The target was a bacterial pyruvate/ketoisovalerate oxidoreductase catalytic domain-containing protein.

Target sequence: MKETPSKRHDVIIAGIGGTGSMMIGQILASAAVSQYTHVLWNPSMTTARRGAPADCTVILSDDEVASPLLYGAQTVVMTESSRLKVFEDRVLPDGMIILESIGKNGNVGRSDIKALEIPGVETAARLGNALARNMVLLGAYIEKVMPIPAELIEEEINKRFQNNNKIQELNLAAFREGIKIARNL

Starting binder sequence: MVEKLGLASYLESNKDSKYKLWITYKDANNQLAVVKEANNKEEAKEIIEKELKKIMEGKKVKSFKPISESSGVIYFDDGSVASLEVELK

Structure prediction before any mutation:
């Protein structure tokens, strides 16, 4: 008899080409392998064209995963928010949506979910490059959901960008700033 | 199947390393990656065999194709593919 239920975190990451949504999923999945028996990453079958939809799903689970195809998830992260009305419907009841504040289309209409608007573009630009918005949003996700320790993400960032110290330092700073921003919300 | 995918030398040369294994299935409509950690060559081979057997179940293999020293692809008759990438930690 188990006294504690098994851990599971599902996240849908929605964006467009050039906003780094796929990389959030890849970094999260790679960082999480030591913490969960089952780690799945399911990217959309769209082309990675600039401006085209670029969505993915990550499942972190101690239990077997019956289907990797998710309609809904506890958390949705949007690196680009023009499709907010589509993706707010994919947040499970009492779930959370974490979204880039610039360019969102309307407001969250659901009263049963928590919405966090993150100035990811502005924050990343201030740190050196707006392209690091994805790391700001990943930081906010880690802070609010805590699916894995933040240091595992930092280790993954360090390894992934080990051949470019400037980009590595920028991505670490963006991730840490995302944590700080989310902590104050 | 490690040998058919061209990975035997890479795993032997790095036999005491830790690995991150990306095992991906792709067809016309879907793509899914399963990510696993292995602590040595023997564990990596065991995980690779187990995960690829799941994907291969009920399918006819068309060919095995090494891609690099650390990666390879299985093509199935139905046009789907399985791929494996081995990353040192």
């Amino acid at each position: 008899m188990k006294e504690t239920p098994s851990k599971r975190h599902d996240v849908i990451i929605a964006g467009i080409g050039g906003t780094g949504s796929m990389m959030i999923g890849q970094i999260l999945a790679s960082a999480a392998v030591s913490q969960y028996t089952h780690v799945l990453w399911n990217p959309s079958m769209t082309t990675a064209r600039r401006g085209a939809p670029a969505d993915c799903t990550v499942i972190l689970s101690d239990d077997e995963v019956a289907s990797p195809l998710l309609y809904g998830a506890q958390t949705v992260v949007m690196t680009e928010s023009s499709r907010l009305k589509v993706f707010e419907d994919r947040v499970l009841p009492d779930g959370m949506i974490i979204l880039e504040s610039i360019g969102k289309n309307g407001n969250v209409g659901r009263s049963d979910i928590k919405a966090l608007e993150i100035p990811g573009v502005e924050t990343a630009a201030r740190l050196g490059n707006a392209l690091a918005r994805n790391m700001v949003l990943l930081g906010a996700y880690i802070e609010k959901v805590m699916p894995i320790p933040a240091e595992l993400i930092e280790e993954e960032i360090n390894k992934r960008f080990q051949n470019n110290n400037k980009i590595q330092e920028l991505n670490l700073a963006a991730f840490r700033e995302g944590i700080k921003i989310a902590r104050n919300l | 199947m490690v040998e058919k995918l061209g990975l035997a030398s890479y795993l032997e040369s790095n036999k005491d390393s830790k690995y991150k294994l990306w095992i991906t299935y792709k067809d016309a409509n879907n793509q899914l990656a399963v990510v696993k950690e292995a602590n040595n060559k023997e564990e990596a081979k065991e995980i690779i065999e187990k995960e690829l057997k799941k994907i291969m179940e009920g399918k006819k293999v068309k060919s095995f194709k090494p891609i690099s020293e650390s990666s390879g692809v299985i093509y199935f008759d139905d046009g789907s593919v399985a791929s494996l990438e081995v990353e040192l930690k």

Nothing was measured experimentally; all structures and binding effects are computational predictions.

## Variant 1: Lys20 to Ile

Introduced into this binder, Lys20 to Ile was a large improvement for predicted binding. On the binder's first strand, lysine had hydrogen-bonded to target Ser30, rested against Val33 and formed a salt bridge with Glu156. Isoleucine simply packed against Ser30, while binder Trp22 exchanged its contact with that serine for target Ala29 and Trp41. A compact hydrophobic residue may suit this helical surface better than a charge that is costly to partly bury. This variant became the parent.

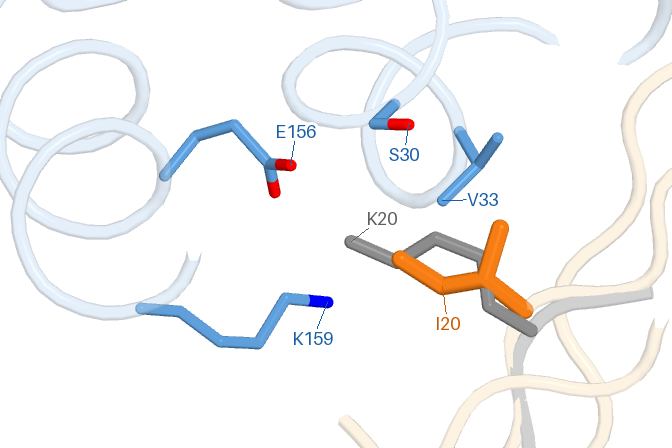
Binder Lys20 (gray) to Ile (orange), with target Ser30, Val33, Glu156 and Lys159 in blue. These views use one predicted model apiece and draw its polar contacts as dashes; only those that persist from model to model count as bonds in the text.

## Variant 2: Val35 to Ile

Val35 to Ile seemed to leave predicted affinity about where it was. On the binder's second strand, both residues touched target Val33 and Val39 and shared a backbone hydrogen bond with the latter. Isoleucine also reached target Ala29 and Leu40, without evident benefit, so valine stayed.

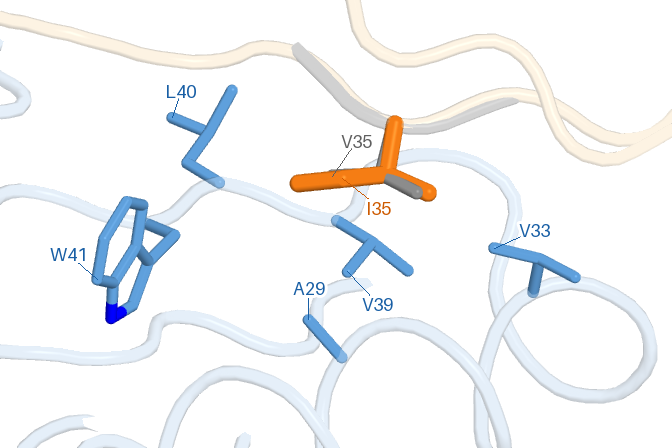
Binder Val35 to Ile, with target Ala29, Val33, Val39 and Leu40.

## Variant 3: Leu32 to Ala, Glu37 to Arg

Introducing Leu32 to Ala and Glu37 to Arg into the binder's second strand sharply lowered its predicted affinity. Ala32 kept leucine's contact with target Pro68 and added Asn42, while Arg37 lay against target Val33 and Ser34 as glutamate had. Elsewhere, binder Trp22, Ala33 and Val34 lost packing against target Ala29, Trp41 and Leu40, respectively. The interface may have loosened, though neither substitution could be blamed alone. Both were dropped.

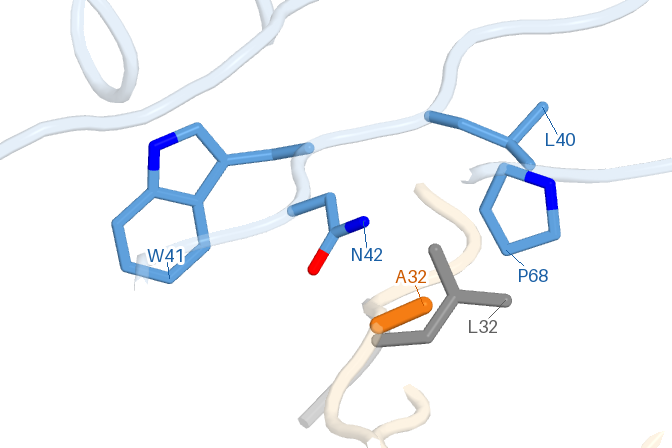
Binder Leu32 to Ala, with target Leu40, Trp41, Asn42 and Pro68.

## Variant 4: Asn30 to Tyr

In terms of predicted binding, Asn30 to Tyr made the binder superior to the parent. Early in the second strand, asparagine had only grazed target Leu69. Tyrosine packed against both Pro68 and Leu69, and its ring plausibly helped by covering this hydrophobic loop. Binder Trp22 also gained a hydrogen bond to target Ser30. The substitution was carried forward.

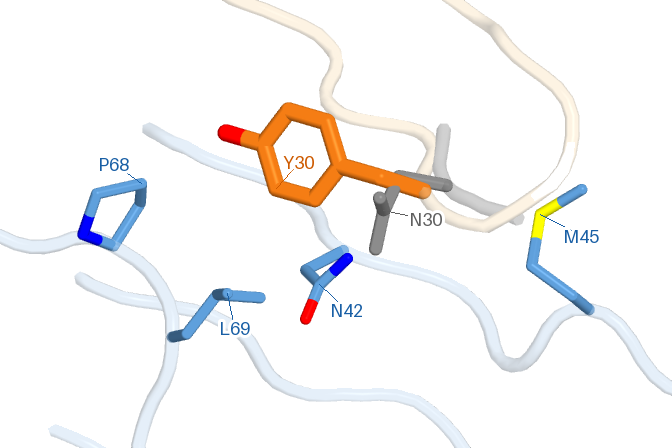
Binder Asn30 to Tyr, with target Asn42, Met45, Pro68 and Leu69.

## Variant 5: Lys89 to Gln

At the binder's C-terminus, Lys89 to Gln was a neutral change for modelled binding. Lysine had only brushed target Val33, Ser34 and Lys159, and glutamine was similarly peripheral, suggesting little was at stake. The parent was retained.

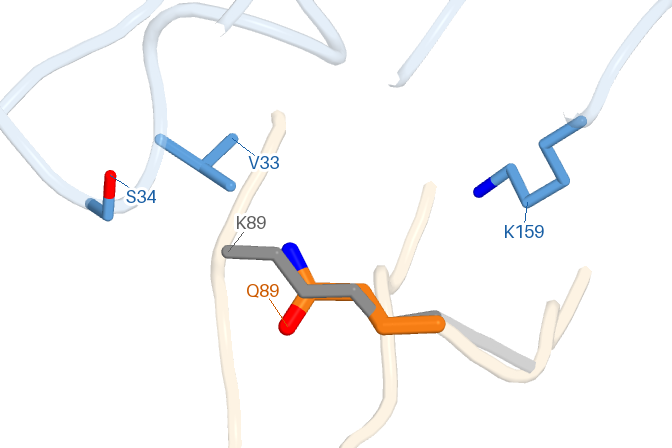
Binder Lys89 to Gln, with target Val33, Ser34 and Lys159.

## Variant 6: Gln31 to Glu

Gln31 to Glu appeared to leave computed affinity unchanged. On the second strand, either residue packed against target Pro43 and hydrogen-bonded through its backbone to Asn42. Neither contact requires a particular charge, which may explain the tolerance. Glutamine stayed.

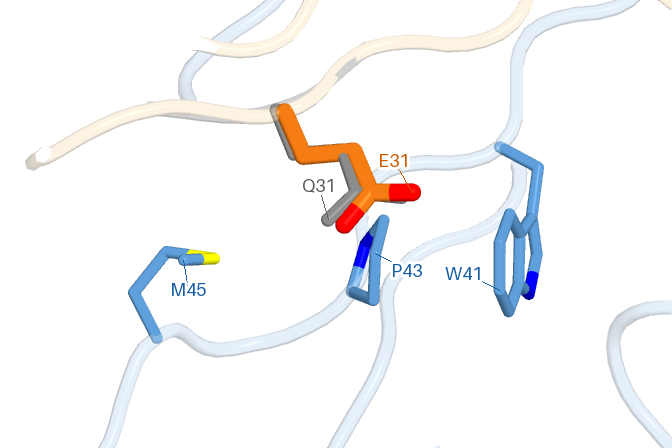
Binder Gln31 to Glu, with target Trp41, Pro43 and Met45.

## Variant 7: Lys89 to Arg

Introducing Lys89 to Arg kept the binder's predicted affinity about level. Unlike the loosely placed lysine, arginine hydrogen-bonded to the backbone of target Ser30. However, binder Trp22 lost its hydrogen bond to that serine, and binder Glu87 its salt bridge to target Lys159. Gain and losses may have cancelled, and the parent stood.

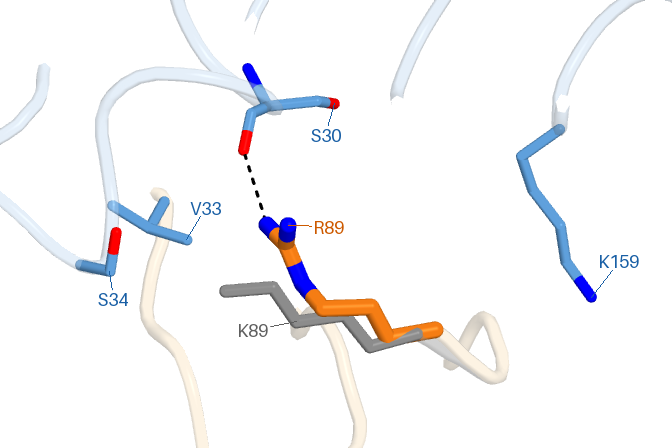
Binder Lys89 to Arg, with target Ser30, Val33, Ser34 and Lys159.

## Variant 8: Gln31 to Val

For expected binding, Gln31 to Val put the binder on par with the parent. Valine preserved the backbone hydrogen bond to target Asn42 and the packing against Pro43, and added Met45. Binder Trp22 lost its bond to target Ser30, and binder Leu32 its contact with target Asn42. Side-chain identity again seemed secondary here, and valine was not adopted.

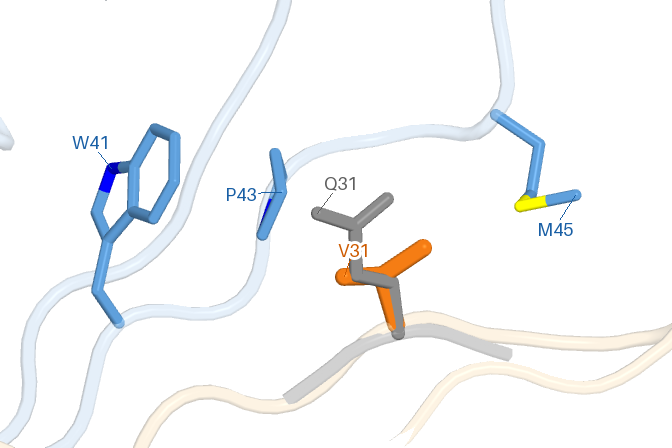
Binder Gln31 to Val, with target Trp41, Pro43 and Met45.

## Variant 9: Lys26 to Gly

Introduced into the binder's first strand, Lys26 to Gly was a setback for predicted binding. Lysine's long side chain had rested against target Met45, whereas glycine made no lasting contact. Binder Trp22 lost its bond to target Ser30 too, but neutral variants had shared that loss. Missing packing or a more flexible strand seemed likelier causes, and lysine was kept.

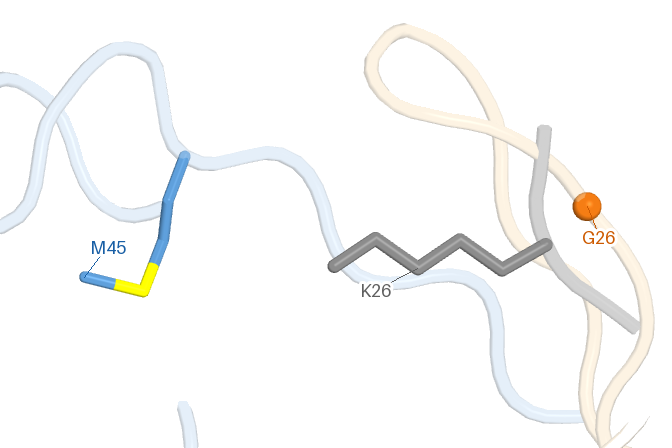
Binder Lys26 to Gly, with target Met45.

## Variant 10: Glu37 to Ile

Glu37 to Ile seemingly left modelled affinity where it was. Glutamate had touched target Val33 and Ser34, while isoleucine reached only Val33. Hydrophobicity alone apparently offered no advantage beside this helix, and the parent remained.

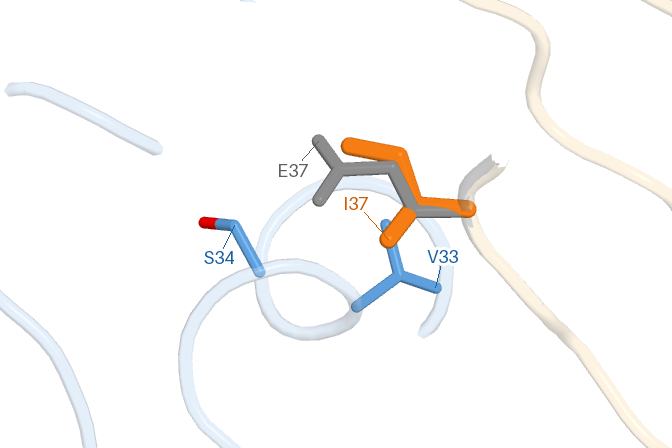
Binder Glu37 to Ile, with target Val33 and Ser34.

## Variant 11: Asn29 to Met

Introducing Asn29 to Met into a binder loop maintained predicted affinity. Both side chains merely skimmed target Met45, so methionine probably buried too little surface to matter. It was not carried forward.

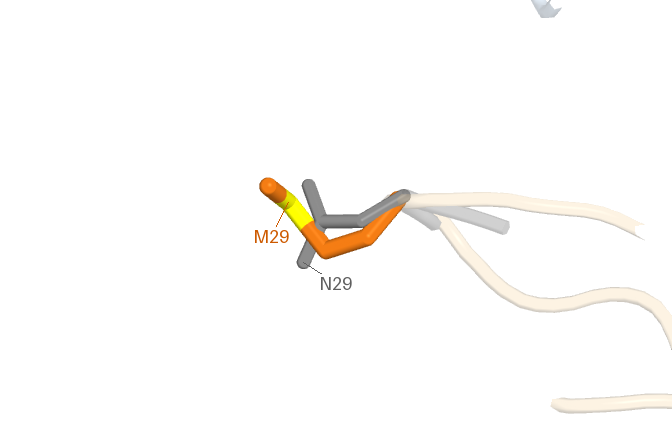
Binder Asn29 to Met, with no target residue near enough to draw.

## Variant 12: Glu37 to Lys

In computed binding, Glu37 to Lys left the binder comparable to the parent. Packing against target Val33 and Ser34 survived the charge reversal, and neither residue formed a salt bridge with the target. This hinted, without proving it, that Leu32 to Ala had been the costlier part of variant 3. The parent was unchanged.

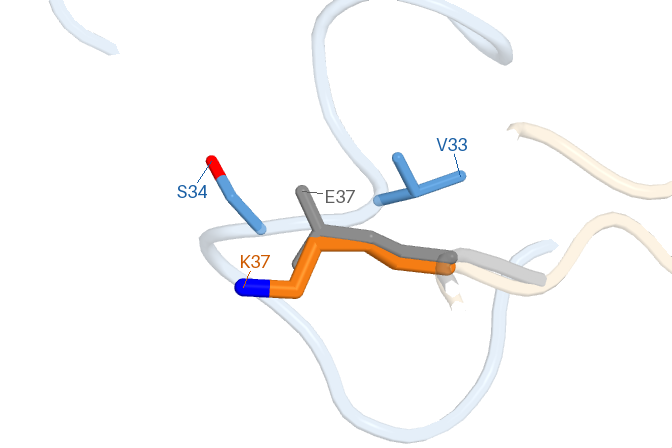
Binder Glu37 to Lys, with target Val33 and Ser34.

## Variant 13: Val35 to Ile, Asn39 to Lys

Introduced together, Val35 to Ile and Asn39 to Lys were neutral for predicted binding. Isoleucine again added contacts with target Ala29 and Leu40, while binder position 39, in a loop, had no persistent target partner before or after. Neither substitution was kept.

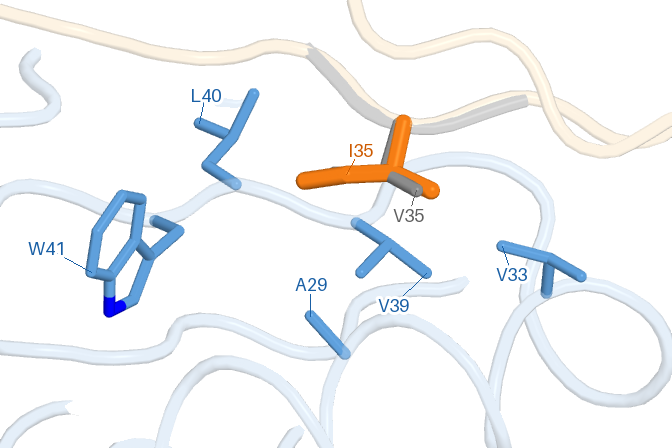
Binder Val35 to Ile, with target Ala29, Val33, Val39 and Leu40.

## Variant 14: Glu37 to Leu, Val81 to Ser

Glu37 to Leu with Val81 to Ser appeared to leave predicted affinity higher. Leucine met target Val33 and Ser34, as glutamate had, and binder position 81, on the fifth strand, engaged the target steadily in neither form. Leucine's shape might fit the helix better than isoleucine's, or serine might act through the binder's fold, but the contacts did not explain the gain. The pair entered the parent together.

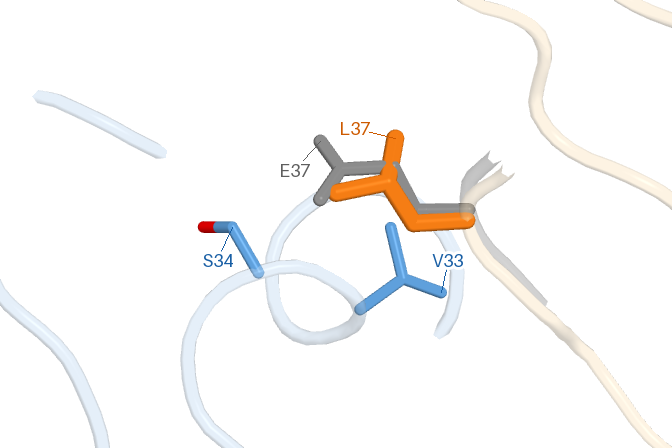
Binder Glu37 to Leu, with target Val33 and Ser34.

## Variant 15: Ala28 to Tyr

Introducing Ala28 to Tyr kept the binder's expected affinity much the same. From this loop position, the ring made only glancing contact with target Met45, as alanine had. The extra bulk apparently found no surface to cover, and alanine stayed.

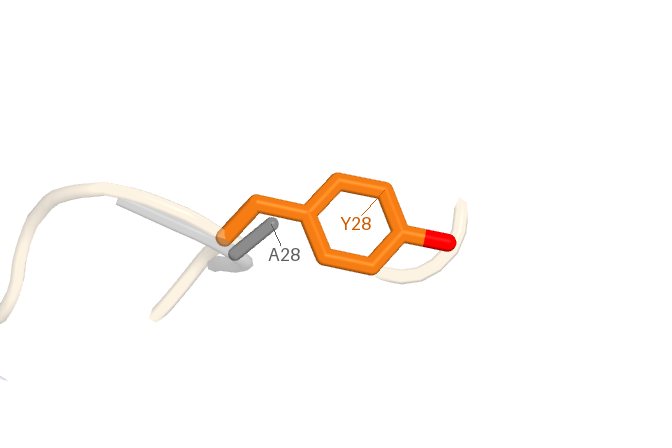
Binder Ala28 to Tyr, with no target residue near enough to draw.

## Variant 16: Leu88 to Trp, Lys89 to Asp

In terms of predicted binding, Leu88 to Trp with Lys89 to Asp made the binder inferior to the parent. On the fifth strand, Trp88 kept leucine's backbone hydrogen bond to target Lys159. Binder Asp89 formed a salt bridge with that residue, which Lys89 had scarcely touched. These contacts did not account for the decline, and both substitutions were discarded.

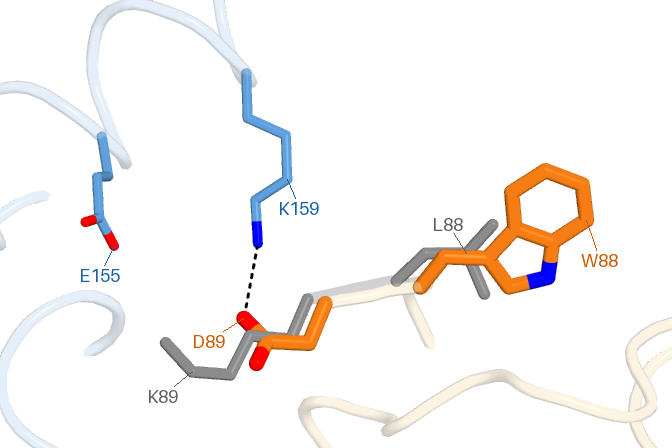
Binder Leu88 to Trp and Lys89 to Asp, with target Glu155 and Lys159.

## What the predictions favored

The best design was variant 14, carrying Lys20 to Ile, Asn30 to Tyr, Glu37 to Leu and Val81 to Ser. It was predicted to bind far better than the start, with a confidently modelled interface.

Final binder sequence: MVEKLGLASYLESNKDSKYILWITYKDANYQLAVVKLANNKEEAKEIIEKELKKIMEGKKVKSFKPISESSGVIYFDDGSSASLEVELK

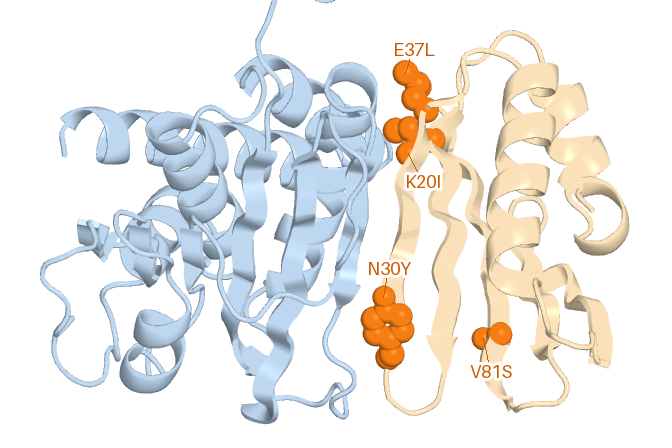
The final complex, with the target pale blue, the binder pale orange and the substituted side chains as orange spheres.

The predictions favored strand pairing, with the backbones of binder Ala33 and Val35 bonded to target Trp41 and Val39, surrounded by largely hydrophobic packing. Against the target helix bearing Ser30 and Val33, they preferred an aliphatic residue at binder position 20, beside Trp22. Against the target's Pro68 and Leu69 loop, they preferred an aromatic ring at binder position 30. Binder Lys26 supplied a long side chain for target Met45, and binder Glu87 and the Leu88 backbone held target Lys159.

Within the binder, position 31 tolerated varied chemistry, valine sufficed at 35, and 37 accepted either charge, with leucine favored there as tested alongside Ser81. Larger loop residues at 28 and 29 offered no predicted gain. The changes to avoid were glycine at 26, Ala32 combined with Arg37, and Trp88 combined with Asp89.